Mutating an antibody Fv against a DUF1883 protein

An aspartate sat on a strand of this site, its negative charge flanked by a tyrosine and a leucine. The target was a DUF1883 domain-containing protein from Gammaproteobacteria, possibly just one domain of it. All structures and binding outcomes here came from computation, not measurement.

Target: MKFTHYDLGILIKNQVVEVSLSGNAANVYLMESRHFQEYKKARKRFGIGGLMMHTPVRLIVPHSGHWLVTLDFGGFIGKVDSNVKVYPANTSIEL

Starting Fv: VH: QVQLQQSGPGLVKPSQTLSLTCTVAGGFVSGLNSYWSWIRQPAGKGLEWIGRIHFFGIINYNPSLKSRVTISVDTSKNQFSLRLSSVTAEDTAVYYCARRRAIQSPSDENKDVWGKGTTVTVSS VL: AIRMTQSPSSLSASVGDRVTITCQASQDNDGAINWYQQKPGKAPKLLIYVHDELFTGVPSRFSGSGFGTDFTFTISSLQPEDIATYYCQQESVDSTTFGQGTKLEIK

In silico complex, binder last:
Amino acid sequence: MKFTHYDLGILIKNQVVEVSLSGNAANVYLMESRHFQEYKKARKRFGIGGLMMHTPVRLIVPHSGHWLVTLDFGGFIGKVDSNVKVYPANTSIEL
Amino acid sequence: QVQLQQSGPGLVKPSQTLSLTCTVAGGFVSGLNSYWSWIRQPAGKGLEWIGRIHFFGIINYNPSLKSRVTISVDTSKNQFSLRLSSVTAEDTAVYYCARRRAIQSPSDENKDVWGKGTTVTVSS
Amino acid sequence: AIRMTQSPSSLSASVGDRVTITCQASQDNDGAINWYQQKPGKAPKLLIYVHDELFTGVPSRFSGSGFGTDFTFTISSLQPEDIATYYCQQESVDSTTFGQGTKLEIK
């Protein structure tokens, strides 16, 4: 299964990860580096996220650590252009 | 296409403060998705991490250097800097600045960019 | 802060040999493991990030593996241009720590 990943590096608790999508809906997850290894091996999506049909998607970092964003179509054919931004902790989230 | 341009003196006397600056070209030191690091390497020896700063002002230092080191950002000059106080000959090394970027392109943006290094000698 | 123990400190190998370098973290703090190549007089160059991801433009003979505290860097078929010193690095919330390096020479 094809996927896209973004290595966000070290993030601090309560930082906001904003994912913008253009194209098909995608599974968007914010996951730790160790869970990224399980995702690559077995497609286990441990983390925060889900199937996202609207944009932007905003995910809050639940604890400090090394974080990645993954995008995939669950084995279906699709295309998405994506962009990821990271905001400081306690940034007001506008829906 | 981000480049890091290092500046600062190559010779420092013992007990003085070493002060180095890294200027960001082709990007912003205030970039939301970056953190900025200093690393040093004594001649013939390994790499030693000194510390890093997130643009938000959150800083982490190597515990062995923490009492002597300050890292700071000047957004108006697009720079980040290192100060290392009370230097001795054991602080003689090549000093590198580096950027780690957490961002937008999965792996083919240059997310780990290093300056060319500044040789600093601590000598009378 | 964790300690990264890298082995061996130096090695010599022939062109075409498989080369293996190991790195052990003193504890698992859920950091990312990166591998760097450094040639004399130059800044380090990223080869492998997040344990086993090959950085763009890096030849496929380089690879990484491992989890927890035990990590391995491999060159599947050594080339003359691979003469360098190699470093593991753990990047974590509180700190970044390099291994002491492995100097690689061609016989």

Numbering is sequential along each chain. Binder residues are marked VH or VL.

At the start, VH Arg100 and VH Lys111 formed salt bridges with that aspartate, target Asp7. The VH loops also covered target Ile10, Ile12 and the stretch from Val86 to Pro88, while VL met a helical face bearing target Phe36, Gln37 and Lys40.

1. With the starting design as the running best, VH L32N kept predicted affinity at about baseline. The CDR-H1 leucine had rested against target Tyr87, whereas the polar asparagine only grazed Val86 and Tyr87. That hydrophobic contact apparently contributed little. The mutation was not kept.

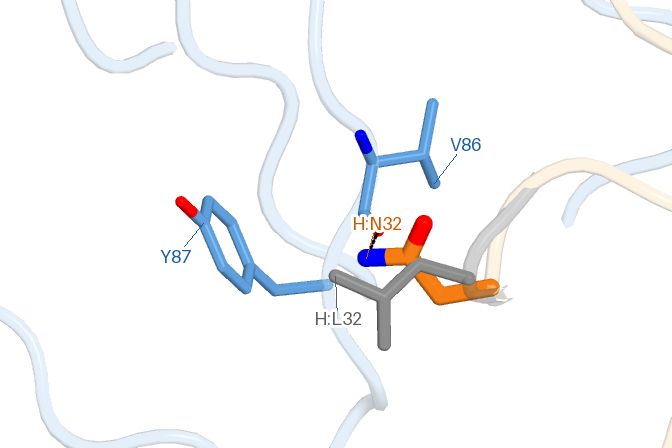
VH L32N beside target Val86 and Tyr87, with the old side chain gray, the new one orange and target residues blue. Each close-up shows one of several predicted models, with close polar atoms joined by dashes; the text follows the consensus of the predictions, so the two can differ.

2. For the VH F56N variant, predicted affinity fell. The CDR-H2 phenylalanine had lain against target Gln15 and Pro88, but asparagine merely brushed Ile12. Aromatic rings sit well against proline, and a small amide probably could not replace that surface. Phenylalanine stayed.

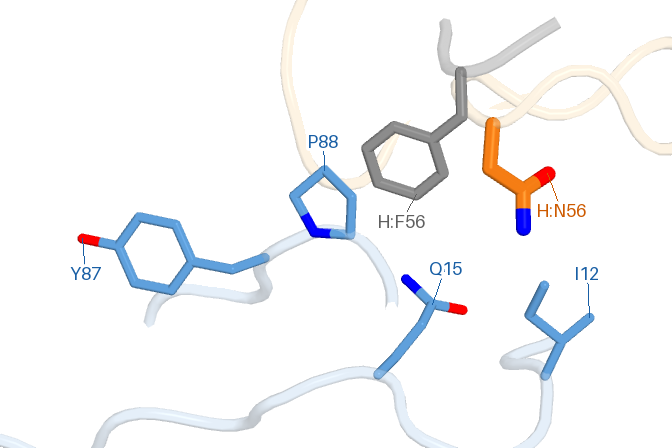
VH F56N with target Ile12, Gln15, Tyr87 and Pro88.

3. VH Q104F seemed unfavorable to predicted binding. The CDR-H3 glutamine had made only glancing contact with target Tyr6, Asn83 and Val84, and the variant could not be placed reliably. Such faint contacts did not explain the loss. The mutation was dropped.

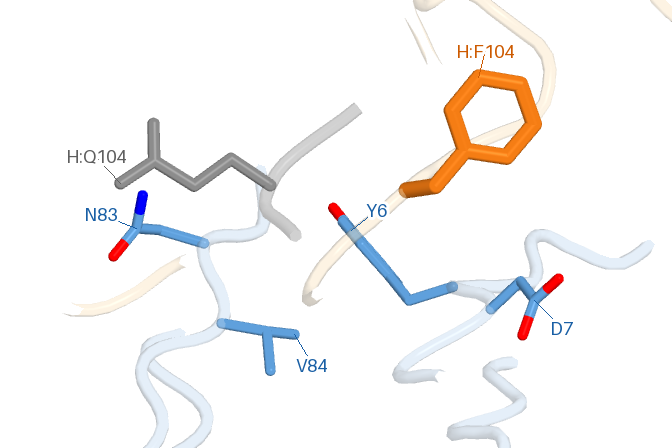
VH Q104F laid onto the earlier design's pose, near target Tyr6, Asp7, Asn83 and Val84.

4. VH Y35R + VL E53D made for a much worse predicted binder and was discarded. VH Tyr35 had covered target Ile10, while VL Glu53 had leaned on target Phe36 and paired with Lys40. No dependable complex emerged. A charge beside isoleucine or a shorter reach toward lysine could each have been responsible.

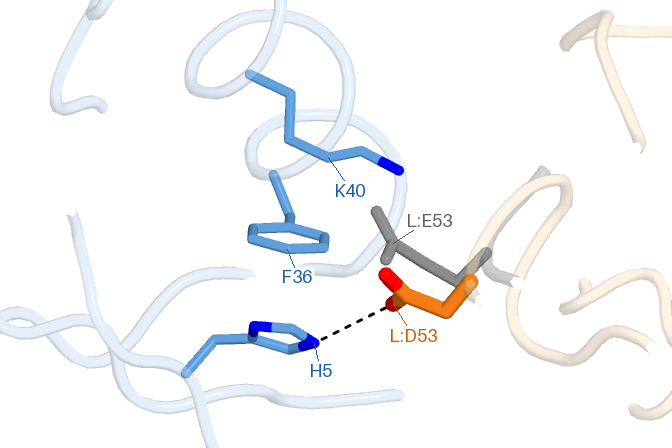
VL E53D with target His5, Phe36 and Lys40.

5. VH N33F + VL D30N + VL Y49T sent predicted binding sharply downward. VH Asn33 had hydrogen-bonded to the target Val86 backbone, and framework VL Tyr49 to target His5. VL Asp30 had touched target Arg34, close to the like-charged Glu32. Any relief from neutralizing it may have been outweighed by lost hydrogen bonds, but the variant's placement was too uncertain to tell. None was kept.

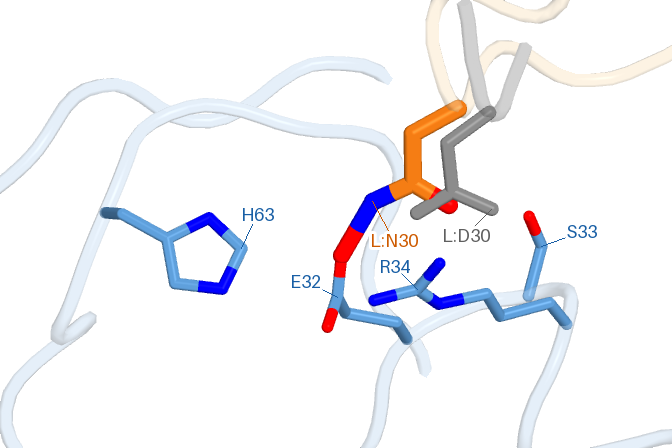
VL D30N with target Glu32, Ser33, Arg34 and His63.

6. When VH F56V + VL V50T was modeled, the complex was strongly destabilized, and both were dropped. No trustworthy pose remained. VL Val50 had bonded to target Gln37 through its backbone, which threonine could in principle also do. Losing the VH Phe56 ring was thus a plausible cause, though not an isolated one.

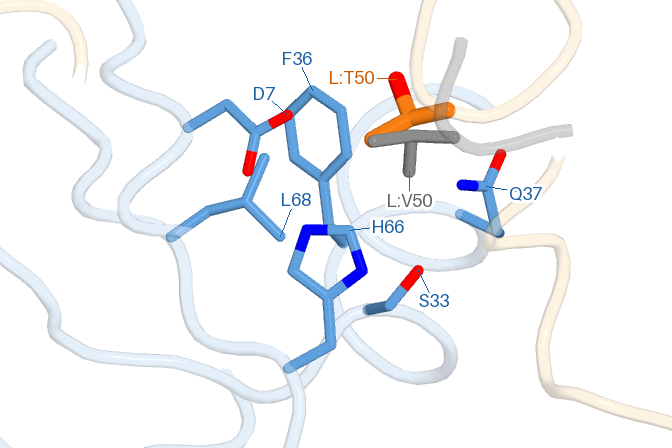
VL V50T with target Asp7, Ser33, Phe36, Gln37, His66 and Leu68.

7. VL A32P raised predicted affinity and became the running best. Alanine and proline both nestled against target His66. Elsewhere, VL Asp30 no longer crowded target Glu32, although VH Phe56 lost its contact with target Pro88. Proline restricts the backbone, so it may have held CDR-L1 in a shape that eased the charge repulsion.

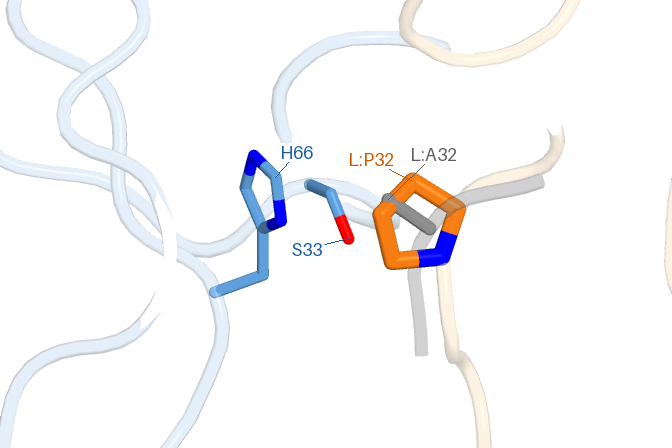
VL A32P with target Ser33 and His66.

8. For the VH G57Q + VH Q104V variant, predicted affinity fell, so neither was carried forward. VH position 57 had no lasting target contact either way, and valine retained the main-chain hydrogen bond that VH Gln104 now made with target Asp7. VH Leu32 gained target Pro88, while VH Phe56 left target Ile12. Replacing a flexible glycine might have disturbed CDR-H2, but the contacts gave no clear cause.

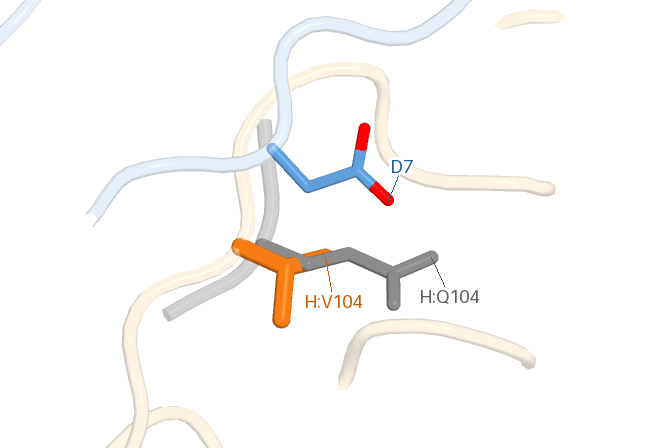
VH Q104V beside target Asp7.

9. VH I58G + VH Q104P + VL H51N appeared very unfavorable to predicted binding and was rejected. VH Ile58 had met target Ile12, VL His51 had met target Gln37, and VH Gln104 had paired with the target Asp7 backbone. The variant's pose was unreliable. Glycine removes a hydrophobic side chain and proline removes a backbone NH, so several explanations were open.

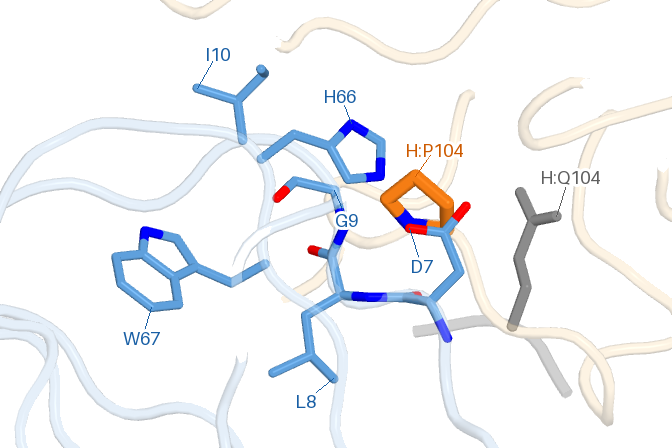
VH Q104P laid onto the earlier design's pose, near target Asp7, Leu8, Gly9, Ile10, His66 and Trp67.

10. VH L32N + VH R101G + VH A102I made for a better predicted binder, and all were carried forward. VH Ala102 had shared a main-chain hydrogen bond with target Leu8; isoleucine instead lay against Tyr6 and Leu8. VH Asn32 and VH Gly101 only skimmed target Val86 and Asp7, where their predecessors had no steady partners. VH Gln104 gained a hydrogen bond to target Tyr6 and VH Phe56 regained target Pro88, while VL Asp30 lost a backbone bond to target Ser33. A closer CDR-H3 fit seemed likely, although no single mutation could be credited.

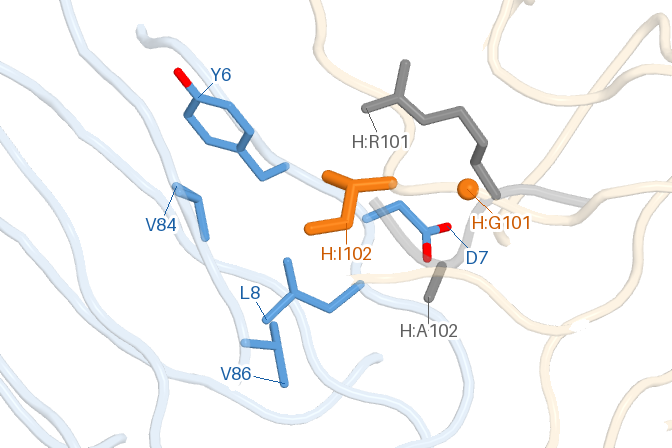
VH A102I + VH R101G with target Tyr6, Asp7, Leu8, Val84 and Val86.

11. VH N32L + VH N33Y + VH I102L moved predicted binding steeply downward and was set aside. VH position 32 still just brushed target Val86, and VH Tyr33 kept the bond to its backbone while adding contact with Lys85. However, VH Leu102 touched target Leu8 without Tyr6, and VH Ser105 lost contact with target His5. CDR-H3 may have loosened, though the bulkier tyrosine could also have mattered.

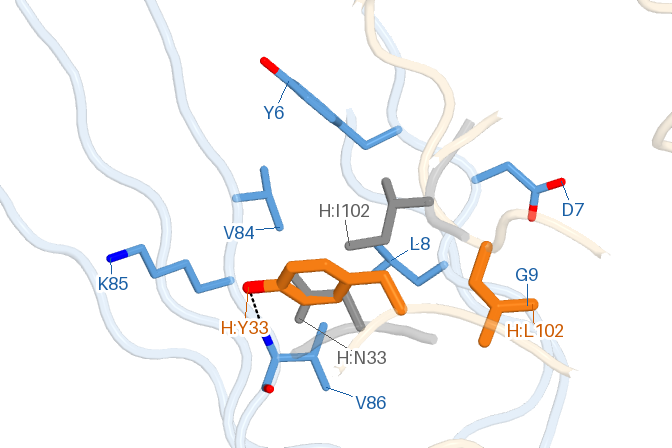
VH N33Y + VH I102L with target Tyr6, Asp7, Leu8, Lys85 and Val86.

12. Modeling VH R100Y + VH G101N gave a greatly destabilized complex, so neither stayed. VH Arg100 had held target Asp7 by both a salt bridge and a hydrogen bond to its backbone, whereas VH Gly101 had hardly reached it. The variant could not be positioned with confidence. Neutral tyrosine cannot form a salt bridge, a likely cost, but losing glycine's flexibility may also have hurt.

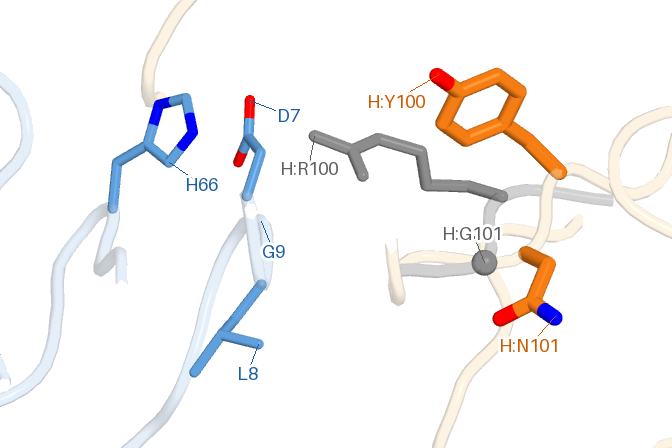
VH R100Y + VH G101N with target Asp7, Leu8, Gly9 and His66.

13. VH Y35H + VH Q104L lowered predicted affinity and was dropped. VH Tyr35 had lightly touched target Gly9 and Ile10, while histidine found no stable contact. VH Gln104 had lain along target Tyr6 and hydrogen-bonded to it; leucine, lacking a polar side chain, met His5 instead. VL Asp30 regained its backbone bond to target Ser33, evidently without making up the difference.

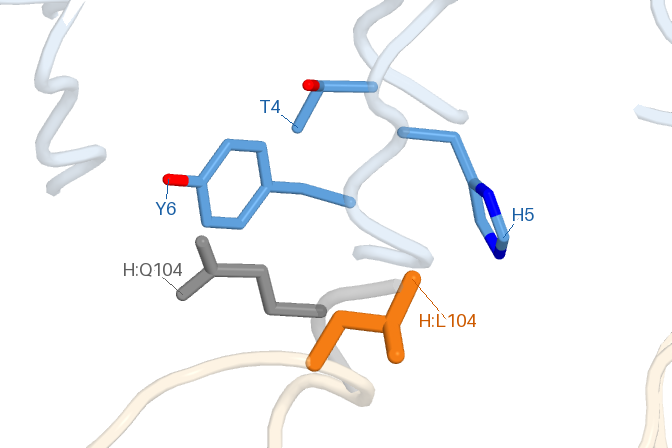
VH Q104L with target Thr4, His5 and Tyr6.

14. For the VH F56L variant, predicted affinity fell sharply. Phenylalanine had rested on target Pro88, and leucine gave no credible pose. Together with the asparagine and valine results, this suggested that the position needed a broad, flat ring and that hydrophobicity alone was insufficient. Phenylalanine stayed.

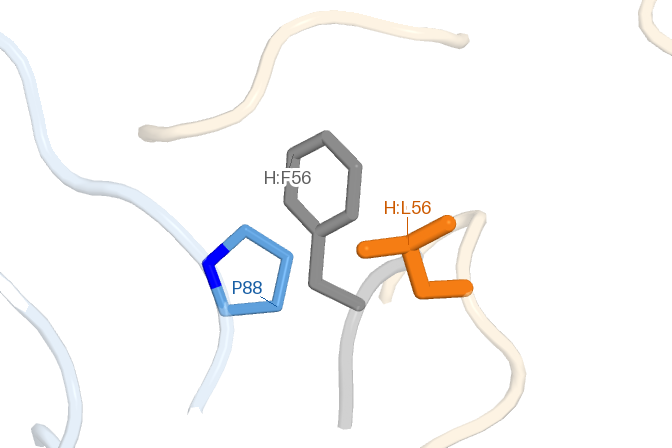
VH F56L laid onto the earlier design's pose, beside target Pro88.

15. VL V93N looked strongly unfavorable to predicted binding and was not kept. The CDR-L3 valine had sat against target Ser64, and the variant's placement was doubtful. A compact, branched side chain may have suited this loop better than an amide, but the modest contact did not explain so large a drop.

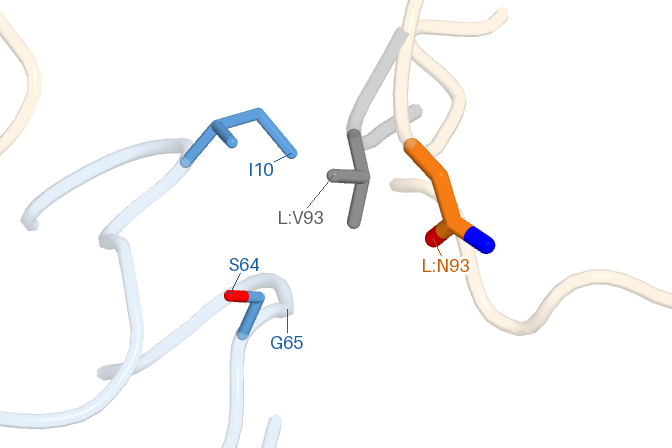
VL V93N laid onto the earlier design's pose, near target Ile10, Ser64 and Gly65.

16. VL G31L + VL S92T made for a better predicted binder and became the running best. VL Leu31 grazed target Ser33 and His66, where glycine had no steady contact, and VL Thr92 skimmed target Ile10 as serine had. Elsewhere, VH Phe55 gained target Tyr87 and Pro88, and VL Glu91 gained target Ile10, while VL Val50 lost target Asp7. The benefit was probably indirect, through the seating of the Fv.

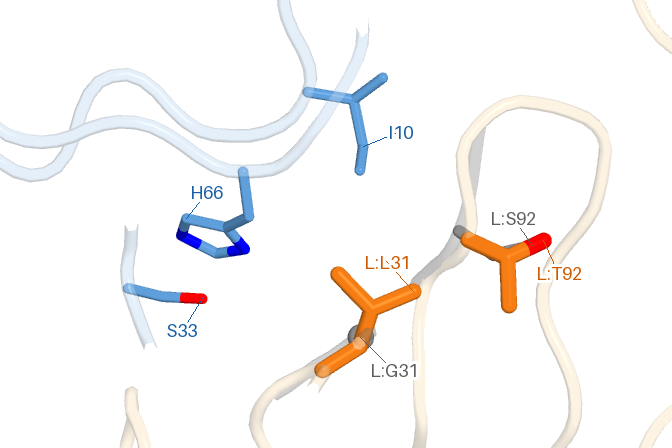
VL S92T + VL G31L with target Ile10, Ser33 and His66.

17. VH Y35F + VH Q104V drove predicted binding far downward and was rejected. VH Tyr35 had touched target Ile10 and hydrogen-bonded to its backbone; phenylalanine, lacking the hydroxyl, made no lasting contact. VH Gln104's bond to target Tyr6 gave way to a main-chain bond between valine and target Gly47 as the pose shifted. VH Asn33 lost target Val86, and VH Phe55 lost target Tyr87 and Pro88. The two polar side chains may have helped hold the Fv in register.

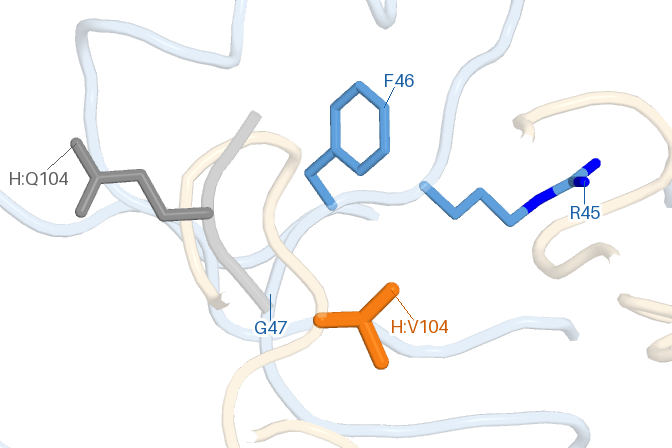
VH Q104V near target Arg45, Phe46 and Gly47, with the old binder laid onto the new pose.

The overall best was variant 16, carrying VH L32N + R101G + A102I and VL G31L + A32P + S92T. It was predicted to bind far better than the start, with a confidently modeled interface.

Final Fv: VH: QVQLQQSGPGLVKPSQTLSLTCTVAGGFVSGNNSYWSWIRQPAGKGLEWIGRIHFFGIINYNPSLKSRVTISVDTSKNQFSLRLSSVTAEDTAVYYCARRGIIQSPSDENKDVWGKGTTVTVSS VL: AIRMTQSPSSLSASVGDRVTITCQASQDNDLPINWYQQKPGKAPKLLIYVHDELFTGVPSRFSGSGFGTDFTFTISSLQPEDIATYYCQQETVDSTTFGQGTKLEIK

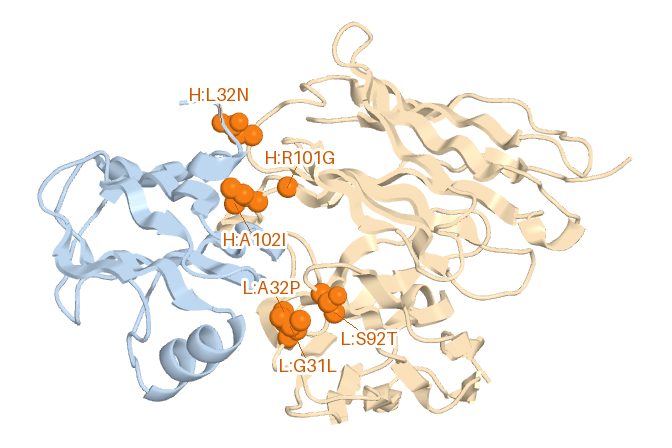
The final complex, with the target pale blue, the binder pale orange and side chains that differ from the start as orange spheres.

The predictions favored CDR-H3 running along the target strand from His5 to Leu8, with backbone pairing through VH Ile103 and VH Ser105. Around it, they favored a positive charge at VH 100 for target Asp7, isoleucine at VH 102 for Tyr6 and Leu8, and glutamine at VH 104 to hydrogen-bond to Tyr6. VH Tyr35 and VH Asn33 supplied bonds to the backbone of target Ile10 and Val86, while aromatic rings at VH 55 and 56 covered target Pro88.

On the other chain, the favored design had VL Pro32 against target His66, VL Tyr49 bonding to His5, VL Val93 against Ser64, and acidic VL Asp52 and VL Glu53 facing Lys40.

The clearest things to avoid, from single mutations, were asparagine or leucine at VH 56, asparagine at VL 93 and phenylalanine at VH 104. Replacing VH Asn33, VH Tyr35, VH Arg100 or VL Tyr49 also accompanied predicted losses, but only in combinations, so those preferences were less certain.